The target is the Stage 0 sporulation protein A homolog from Alkaliphilus, possibly just one domain of it.

Target sequence: MKKRVLVVNDSKFEGIIMLDSLTKLGYDVKLTDEYSALDLIKTYDPHIAIVNYIMKDTTGDKFIMKIKKIKPSTDCFLSSCNQLTANAIVTDVDGIIQTPVTLKELIKVIEAIEKTLKCSNCNSEVDKAFNHCPYCGSKISLTS

Starting nanobody binder, numbered sequentially along the chain: EVQLVESGGGLVQAGGSLRLSCVASGITLGIGASAWYRQPPGNERDWVATIRKSTTRYADSVKGRFTVSRDNAKNTLYLQMNSLEPEDTATYYCWDRIGNIWGQGTLVTVSS

Predicted starting complex, target first:
Amino acid sequence: MKKRVLVVNDSKFEGIIMLDSLTKLGYDVKLTDEYSALDLIKTYDPHIAIVNYIMKDTTGDKFIMKIKKIKPSTDCFLSSCNQLTANAIVTDVDGIIQTPVTLKELIKVIEAIEKTLKCSNCNSEVDKAFNHCPYCGSKISLTS
Amino acid sequence: EVQLVESGGGLVQAGGSLRLSCVASGITLGIGASAWYRQPPGNERDWVATIRKSTTRYADSVKGRFTVSRDNAKNTLYLQMNSLEPEDTATYYCWDRIGNIWGQGTLVTVSS
């Protein structure tokens, strides 16, 4: 399993839990803050970014909007200790991670990493269960 | 528990209209993408429409006749189906990216 995960969190405690857990499971993971993250989006090119909602100088949804401008195909999860409403978020996200991270939330990240298919038309990450891409409608040939 | 529940299906004459609803519980709609699919009898599940915060997309076969929308206050996804044709007969399913789940489906039958 060689998918790259970038954790963007200025709380070192929360970021280290996710980093350590995924690293022990054999994933390629880096932890950064919001000031270094865009350089890593370009150079590390993560398949998945997990971005904390509350950060010192920005919110995670605004930061995900910047990520999507640079790398539209990056799966971007928003992590938060509070329940988020649709109106609180300025951009689409690909998932929500409740913090503090429990086993249940870690399983959500693992399931996202285990996506093995990209839509050949729109390049979006697609769950193995789909026969048609939920984003563009193109047929996906699945062999299980 | 996380759940999507479709309703509003039924029998309708060709040329008629229906509005399908998909009520979410345990997750919040409007944060990520949501979609409608349909499964005609004896066939695989086909994509119908997708809604995101800024865009909607439709299968060519329904474009101009169907409209997807969300009401975030009611946590509900809608599919307005106009100018229905017998070929629209199917079980209609909703899906949401955040919960990564499907509803149980609602049957739409369009008679000629």

All structures and effects on binding described here are computed predictions, not measurements.

Trial 1 makes K53->V in the binder's CDR2. The lysine hydrogen-bonds to the backbone of target A86 and I89 and lies along I89 through D92. What would you expect this mutation to do to binding, if anything?

Prediction: Probably weaken it. Valine keeps contact with target T91 and D92, including a backbone hydrogen bond to D92, but loses the bonds to A86 and I89. The site seems to need lysine's reach and amino group.

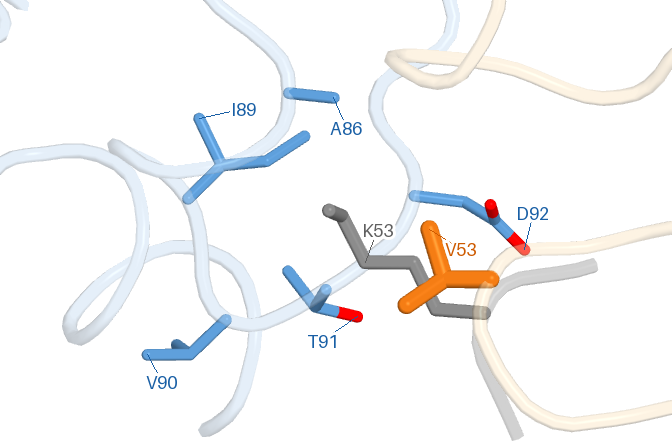
K53->V beside target A86 and I89 through D92, with the old side chain gray, the new one orange and target residues blue. Dashes in these pictures mark polar contacts in a single prediction; the description keeps to bonds found in a majority of the models.

Trial 2 pairs R52->L with K53->L. Binder R52 rests against target D92 and Y135, while K53 bonds to the A86 and I89 backbone. What consequence does the pair have for binding?

Prediction: Binding becomes much weaker, and the binder cannot be placed reliably. Removing positive charge beside an aspartate may be costly, though neither mutation can be blamed alone.

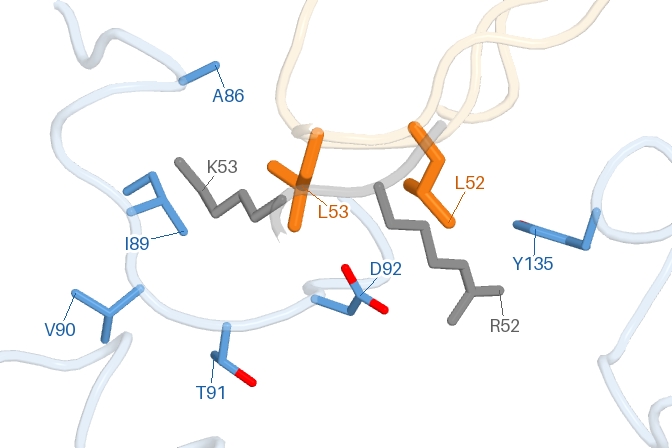
R52->L and K53->L with target A86, I89 through D92, and Y135.

Trial 3 makes L29->E in CDR1, where the leucine only grazes target A86. How does this variant stack up against the parent sequence, the best design so far?

Prediction: Far behind it, with no dependable binding arrangement. So faint a contact does not explain the loss; leucine may instead support the loop's shape.

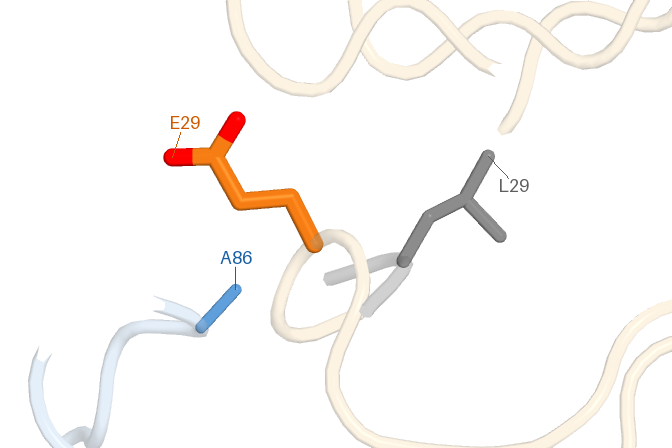
L29->E near target A86.

Trial 4 makes I98->V in CDR3, trimming a side chain that sits against target V93, G95 and I96. Does this leave binding unchanged?

Prediction: Yes, essentially unchanged, and the parent sequence stays. Valine retains only the G95 contact, while binder R97 gains a salt bridge to target D94 and binder N100 switches its hydrogen bond from target D127 to K115. The gains and losses may cancel.

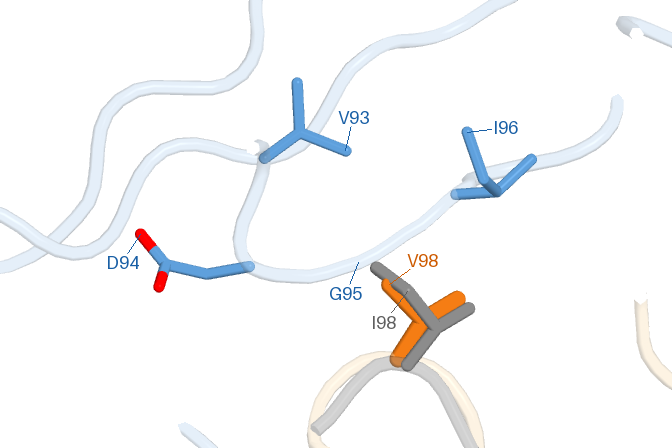
I98->V with target V93 through I96.

Trial 5 makes G32->F at a CDR1 glycine that brushes target D92 and V93. For binding, is this an upgrade or a downgrade?

Prediction: A large downgrade, leaving the binder's position uncertain. The ring may not fit so near the target, or the loop may need a backbone conformation that suits glycine.

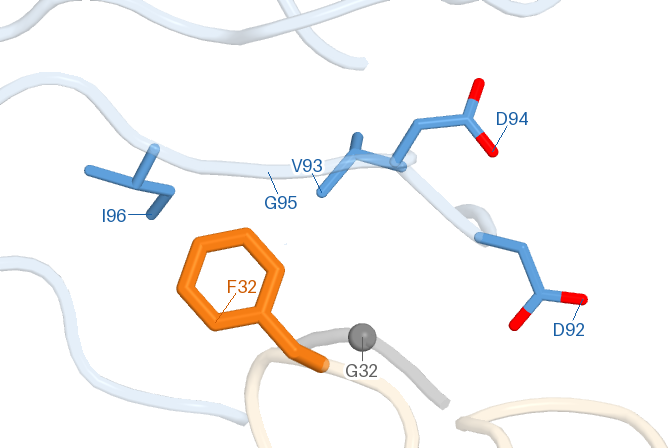
G32->F with target D92 through I96.

Trial 6 makes W95->F in CDR3, where the tryptophan lies against target F130 and P134. What effect on binding would you expect?

Prediction: Probably a much weaker interaction, and no trustworthy complex emerges. Phenylalanine is still aromatic, but its smaller ring may fail to cover this hydrophobic patch.

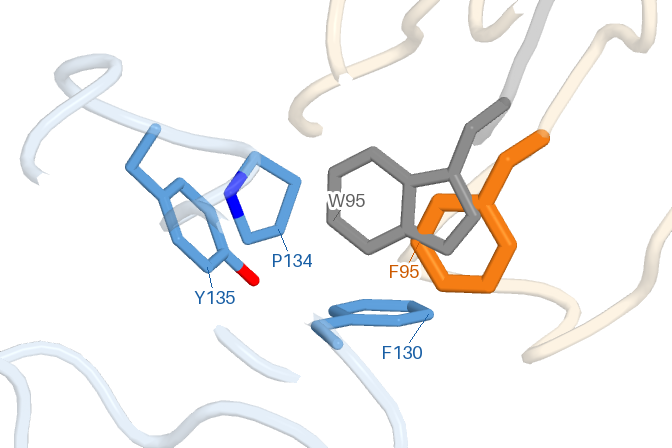
W95->F with target F130, P134 and Y135.

Trial 7 combines G30->P and R97->H. Binder G30 skims target A86, while R97 forms a salt bridge with target D75 and rests on D94, hydrogen-bonding to its backbone. What consequence does this have for binding?

Prediction: Binding becomes far weaker, with no reliable placement. Histidine is shorter than arginine and mostly uncharged, and proline restricts the backbone, so either could be responsible.

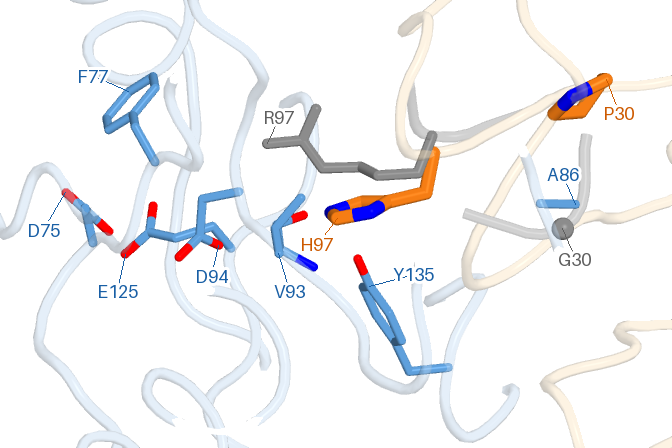
G30->P and R97->H with target residues including D75, A86 and D94.

Trial 8 makes L29->P, again replacing the leucine that lightly meets target A86. How does this variant compare with the parent sequence on binding?

Prediction: Behind it. Proline also just grazes A86. Binder T28 gains contacts with target L84 and T85, but binder N100 loses its hydrogen bond to target D127. Together with the glutamate result, this hints at a role for leucine in shaping the loop.

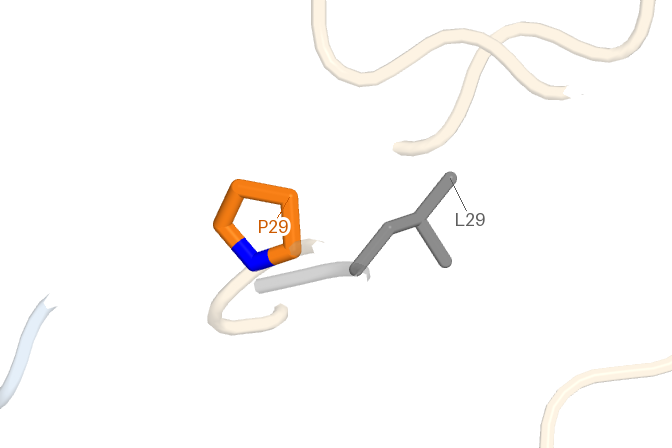
L29->P, with no target residue close enough to be drawn.

Trial 9 combines A33->G in CDR1 with R52->K in CDR2. Both original residues contact target Y135, and R52 also meets target D92. Does the pair leave binding unchanged?

Prediction: No, binding drops sharply. Lysine still meets D92 and glycine brushes it, but neither touches Y135. Keeping the charge is apparently not enough; uncovering the tyrosine may matter, though the mutations are not tested separately.

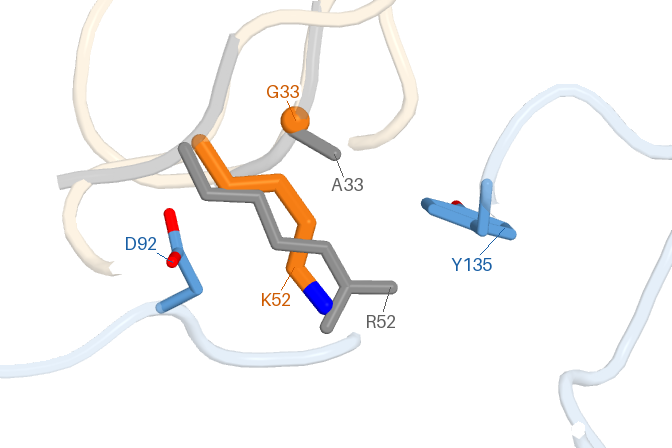
A33->G and R52->K with target D92 and Y135.

Trial 10 makes I31->L in CDR1. The isoleucine nestles against target T85, I89 and I96, and its backbone hydrogen-bonds to that of target V93. Is this variant an upgrade or a downgrade for binding?

Prediction: An upgrade, and it becomes the parent sequence. Leucine keeps the backbone bond and the I89 and I96 contacts, while exchanging T85 for target L84. Branching farther from the backbone probably lets it fit this hydrophobic cluster better.

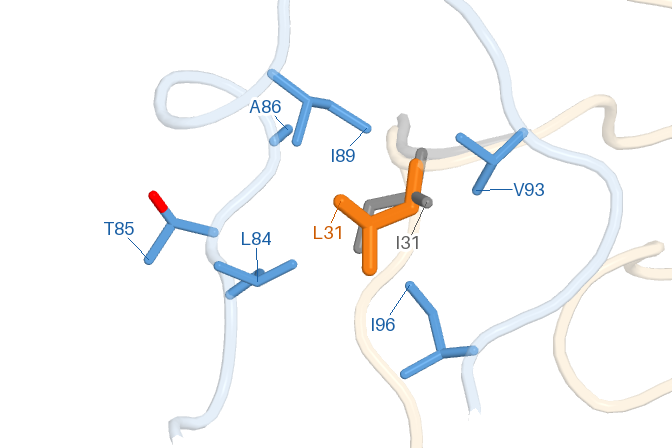
I31->L with target L84, T85, A86, I89, V93 and I96.

Trial 11 combines A33->R and R97->N. Binder A33 touches target Y135, and R97 engages target D75 and D94. What would you expect these mutations to do to binding?

Prediction: Probably weaken it greatly. R33 forms salt bridges with target D92 and D94 and hydrogen-bonds to Y135, while N97 bonds to the target V93 backbone. However, the D75 bridge disappears, as do the binder's side-chain packing contacts from Y37 to target P134, W47 to C136 and K53 to I89. The new charge pairs seem not to repay that disruption.

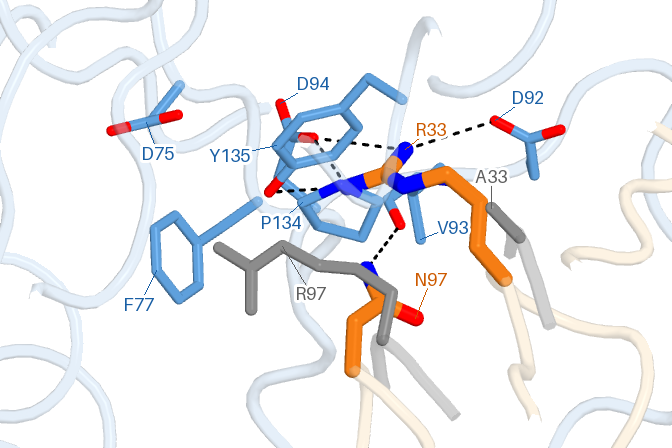
A33->R and R97->N with target residues including D75, D92, D94 and Y135.

Trial 12 pairs G30->P with G32->E. These CDR1 glycines lightly touch the target, G30 at A86 and G32 at D92 and V93. What happens to binding?

Prediction: It becomes much weaker, and the complex is poorly defined. Glutamate may be repelled by D92, and losing both glycines may strain the loop, but their effects cannot be separated.

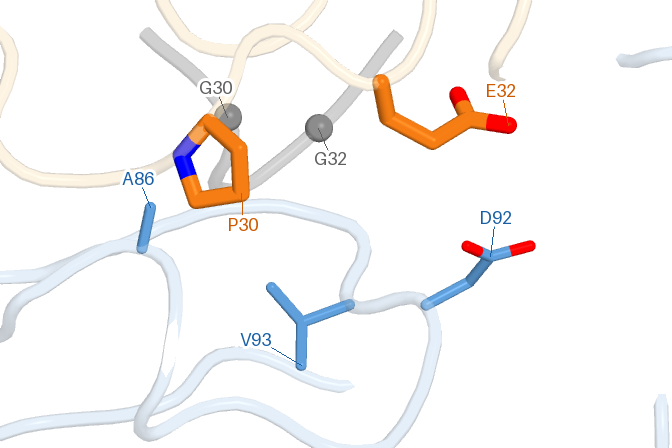
G30->P and G32->E with target A86, D92 and V93.

Trial 13 combines T55->G in CDR2 with I98->V in CDR3. The threonine has no lasting target contact, while the isoleucine meets target V93, G95 and I96. How does this variant stack up against the parent sequence?

Prediction: Ahead of it, so both mutations carry forward. Valine keeps those contacts and glycine makes no steady ones, while binder W47 loses target C136 and binder K53 loses target V90. The contacts do not explain the gain. Glycine might ease the CDR2 turn, but I98->V is tested alone only on the earlier parent sequence, so credit remains uncertain.

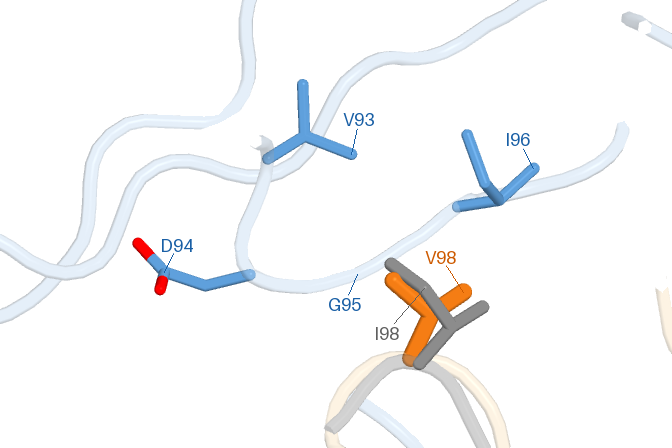
I98->V with target V93 through I96.

Trial 14 applies W95->F to this new parent sequence, whose tryptophan still covers target F130 and P134. Does it leave binding unchanged?

Prediction: No, binding goes down. Phenylalanine holds no steady target contact, and binder R52 loses target Y135. Binder R97 trades its bond to the target D94 backbone for a salt bridge with that residue. In both backgrounds, the larger ring appears necessary to span the patch.

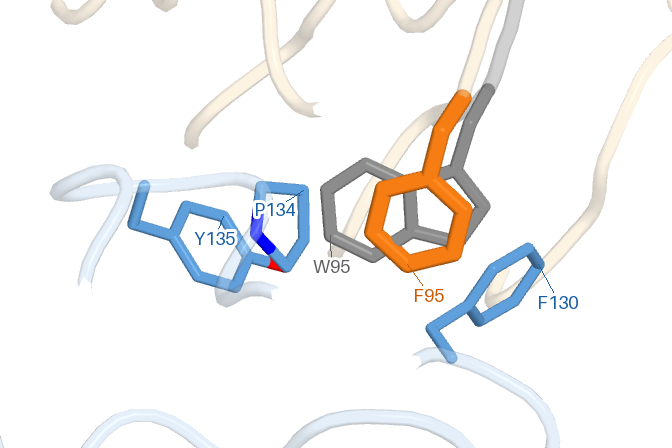
W95->F with target F130, P134 and Y135.

Trial 15 combines G30->F with R57->I. Binder G30 skims target A86, while R57 in CDR2 lies against target C136 and hydrogen-bonds to the backbone of Y135 and C136. For binding, is this an upgrade or a downgrade?

Prediction: A downgrade. Phenylalanine only grazes A86, and isoleucine keeps the C136 contact without the hydrogen bonds. Binder K53 also loses its bond to target I89, although binder R97 gains one to Y135. The lost bonds are a plausible cause, but either mutation could contribute.

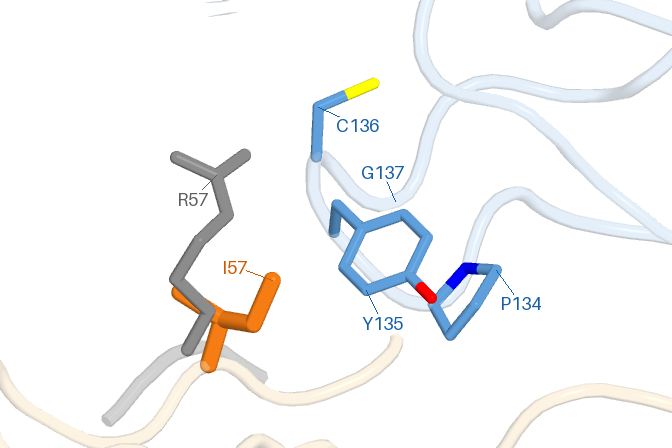
R57->I with target P134 through G137.

Trial 16 combines G32->N with N100->S in CDR3. Here binder G32 brushes target D92 and V93, and binder N100 lightly touches target E111 and D127. What do you expect for binding?

Prediction: Probably a large weakening. N32 meets D92 and hydrogen-bonds to target D94 and the V93 backbone, while S100 just skims target A112 through E114. Binder L31, however, leaves target L84 and I89 for A86 and V93. A side chain at position 32 may dislodge its neighbor, though serine's share is unknown.

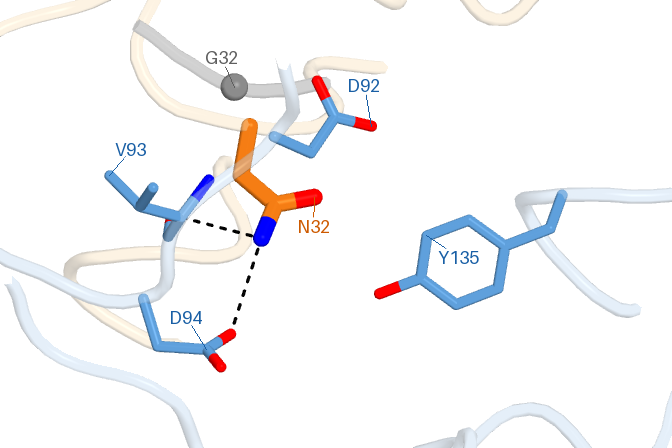
G32->N with target D92, V93, D94 and Y135.

Trial 17 makes L31->I, restoring the starting residue where leucine contacts target L84, I89 and I96 and shares a backbone hydrogen bond with target V93. What consequence does this have for binding?

Prediction: Binding becomes much weaker. Isoleucine keeps the I89, I96 and V93 interactions but misses L84, and a new backbone bond from binder S54 to target D92 does not compensate. This supports the inference that reaching L84 matters.

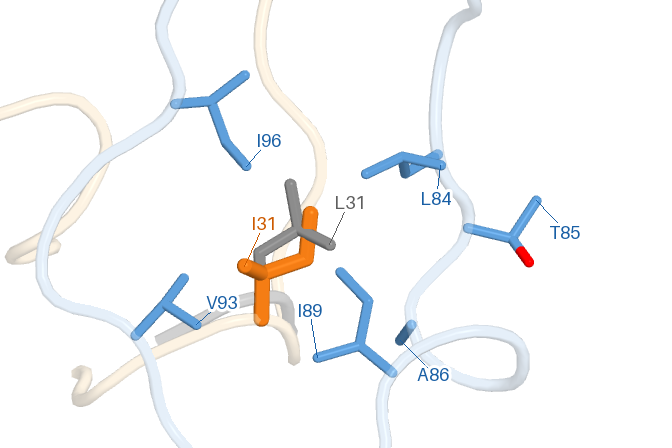
L31->I with target L84, T85, A86, I89, V93 and I96.

The best design overall comes from trial 13 and carries I31->L, T55->G and I98->V. It is predicted to bind far better than the starting design, with a confidently modelled interface.

Final sequence: EVQLVESGGGLVQAGGSLRLSCVASGITLGLGASAWYRQPPGNERDWVATIRKSGTRYADSVKGRFTVSRDNAKNTLYLQMNSLEPEDTATYYCWDRVGNIWGQGTLVTVSS

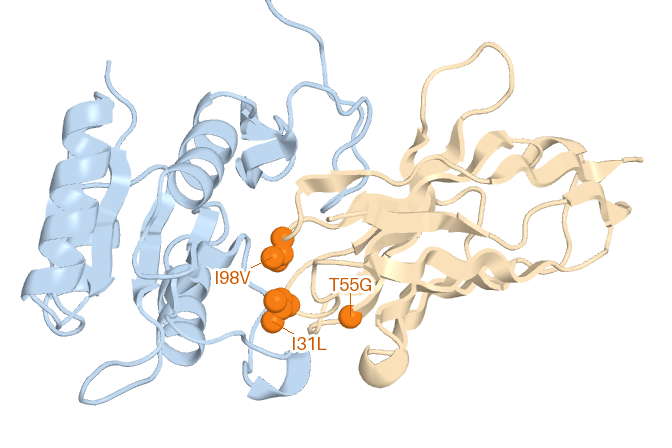
The final complex, with the target pale blue, the binder pale orange and the side chains that differ from the start as orange spheres.

Against this target, the predictions favor closely fitted hydrophobic side chains: leucine at binder position 31 for target L84, I89 and I96, tryptophan at 95 for target F130 and P134, and valine or isoleucine at 98 along target V93, G95 and I96. Binder framework residues Y37, W47 and W102, never varied here, add aromatic contacts across target F130 to G137.

They also favor long, positively charged side chains around those patches: binder K53 for the target A86 and I89 backbone, R52 for D92 and Y135, R57 for the Y135 and C136 backbone, and R97 for D75 and D94. The evidence for the arginines comes only from paired mutations.

In the binder's loops, the predictions favor keeping L29 and G32 and, less certainly, G30, A33 and the new G55. They argue against shrinking W95, making K53 hydrophobic, filling the CDR1 glycines, or adding polar contacts at the expense of existing hydrophobic ones.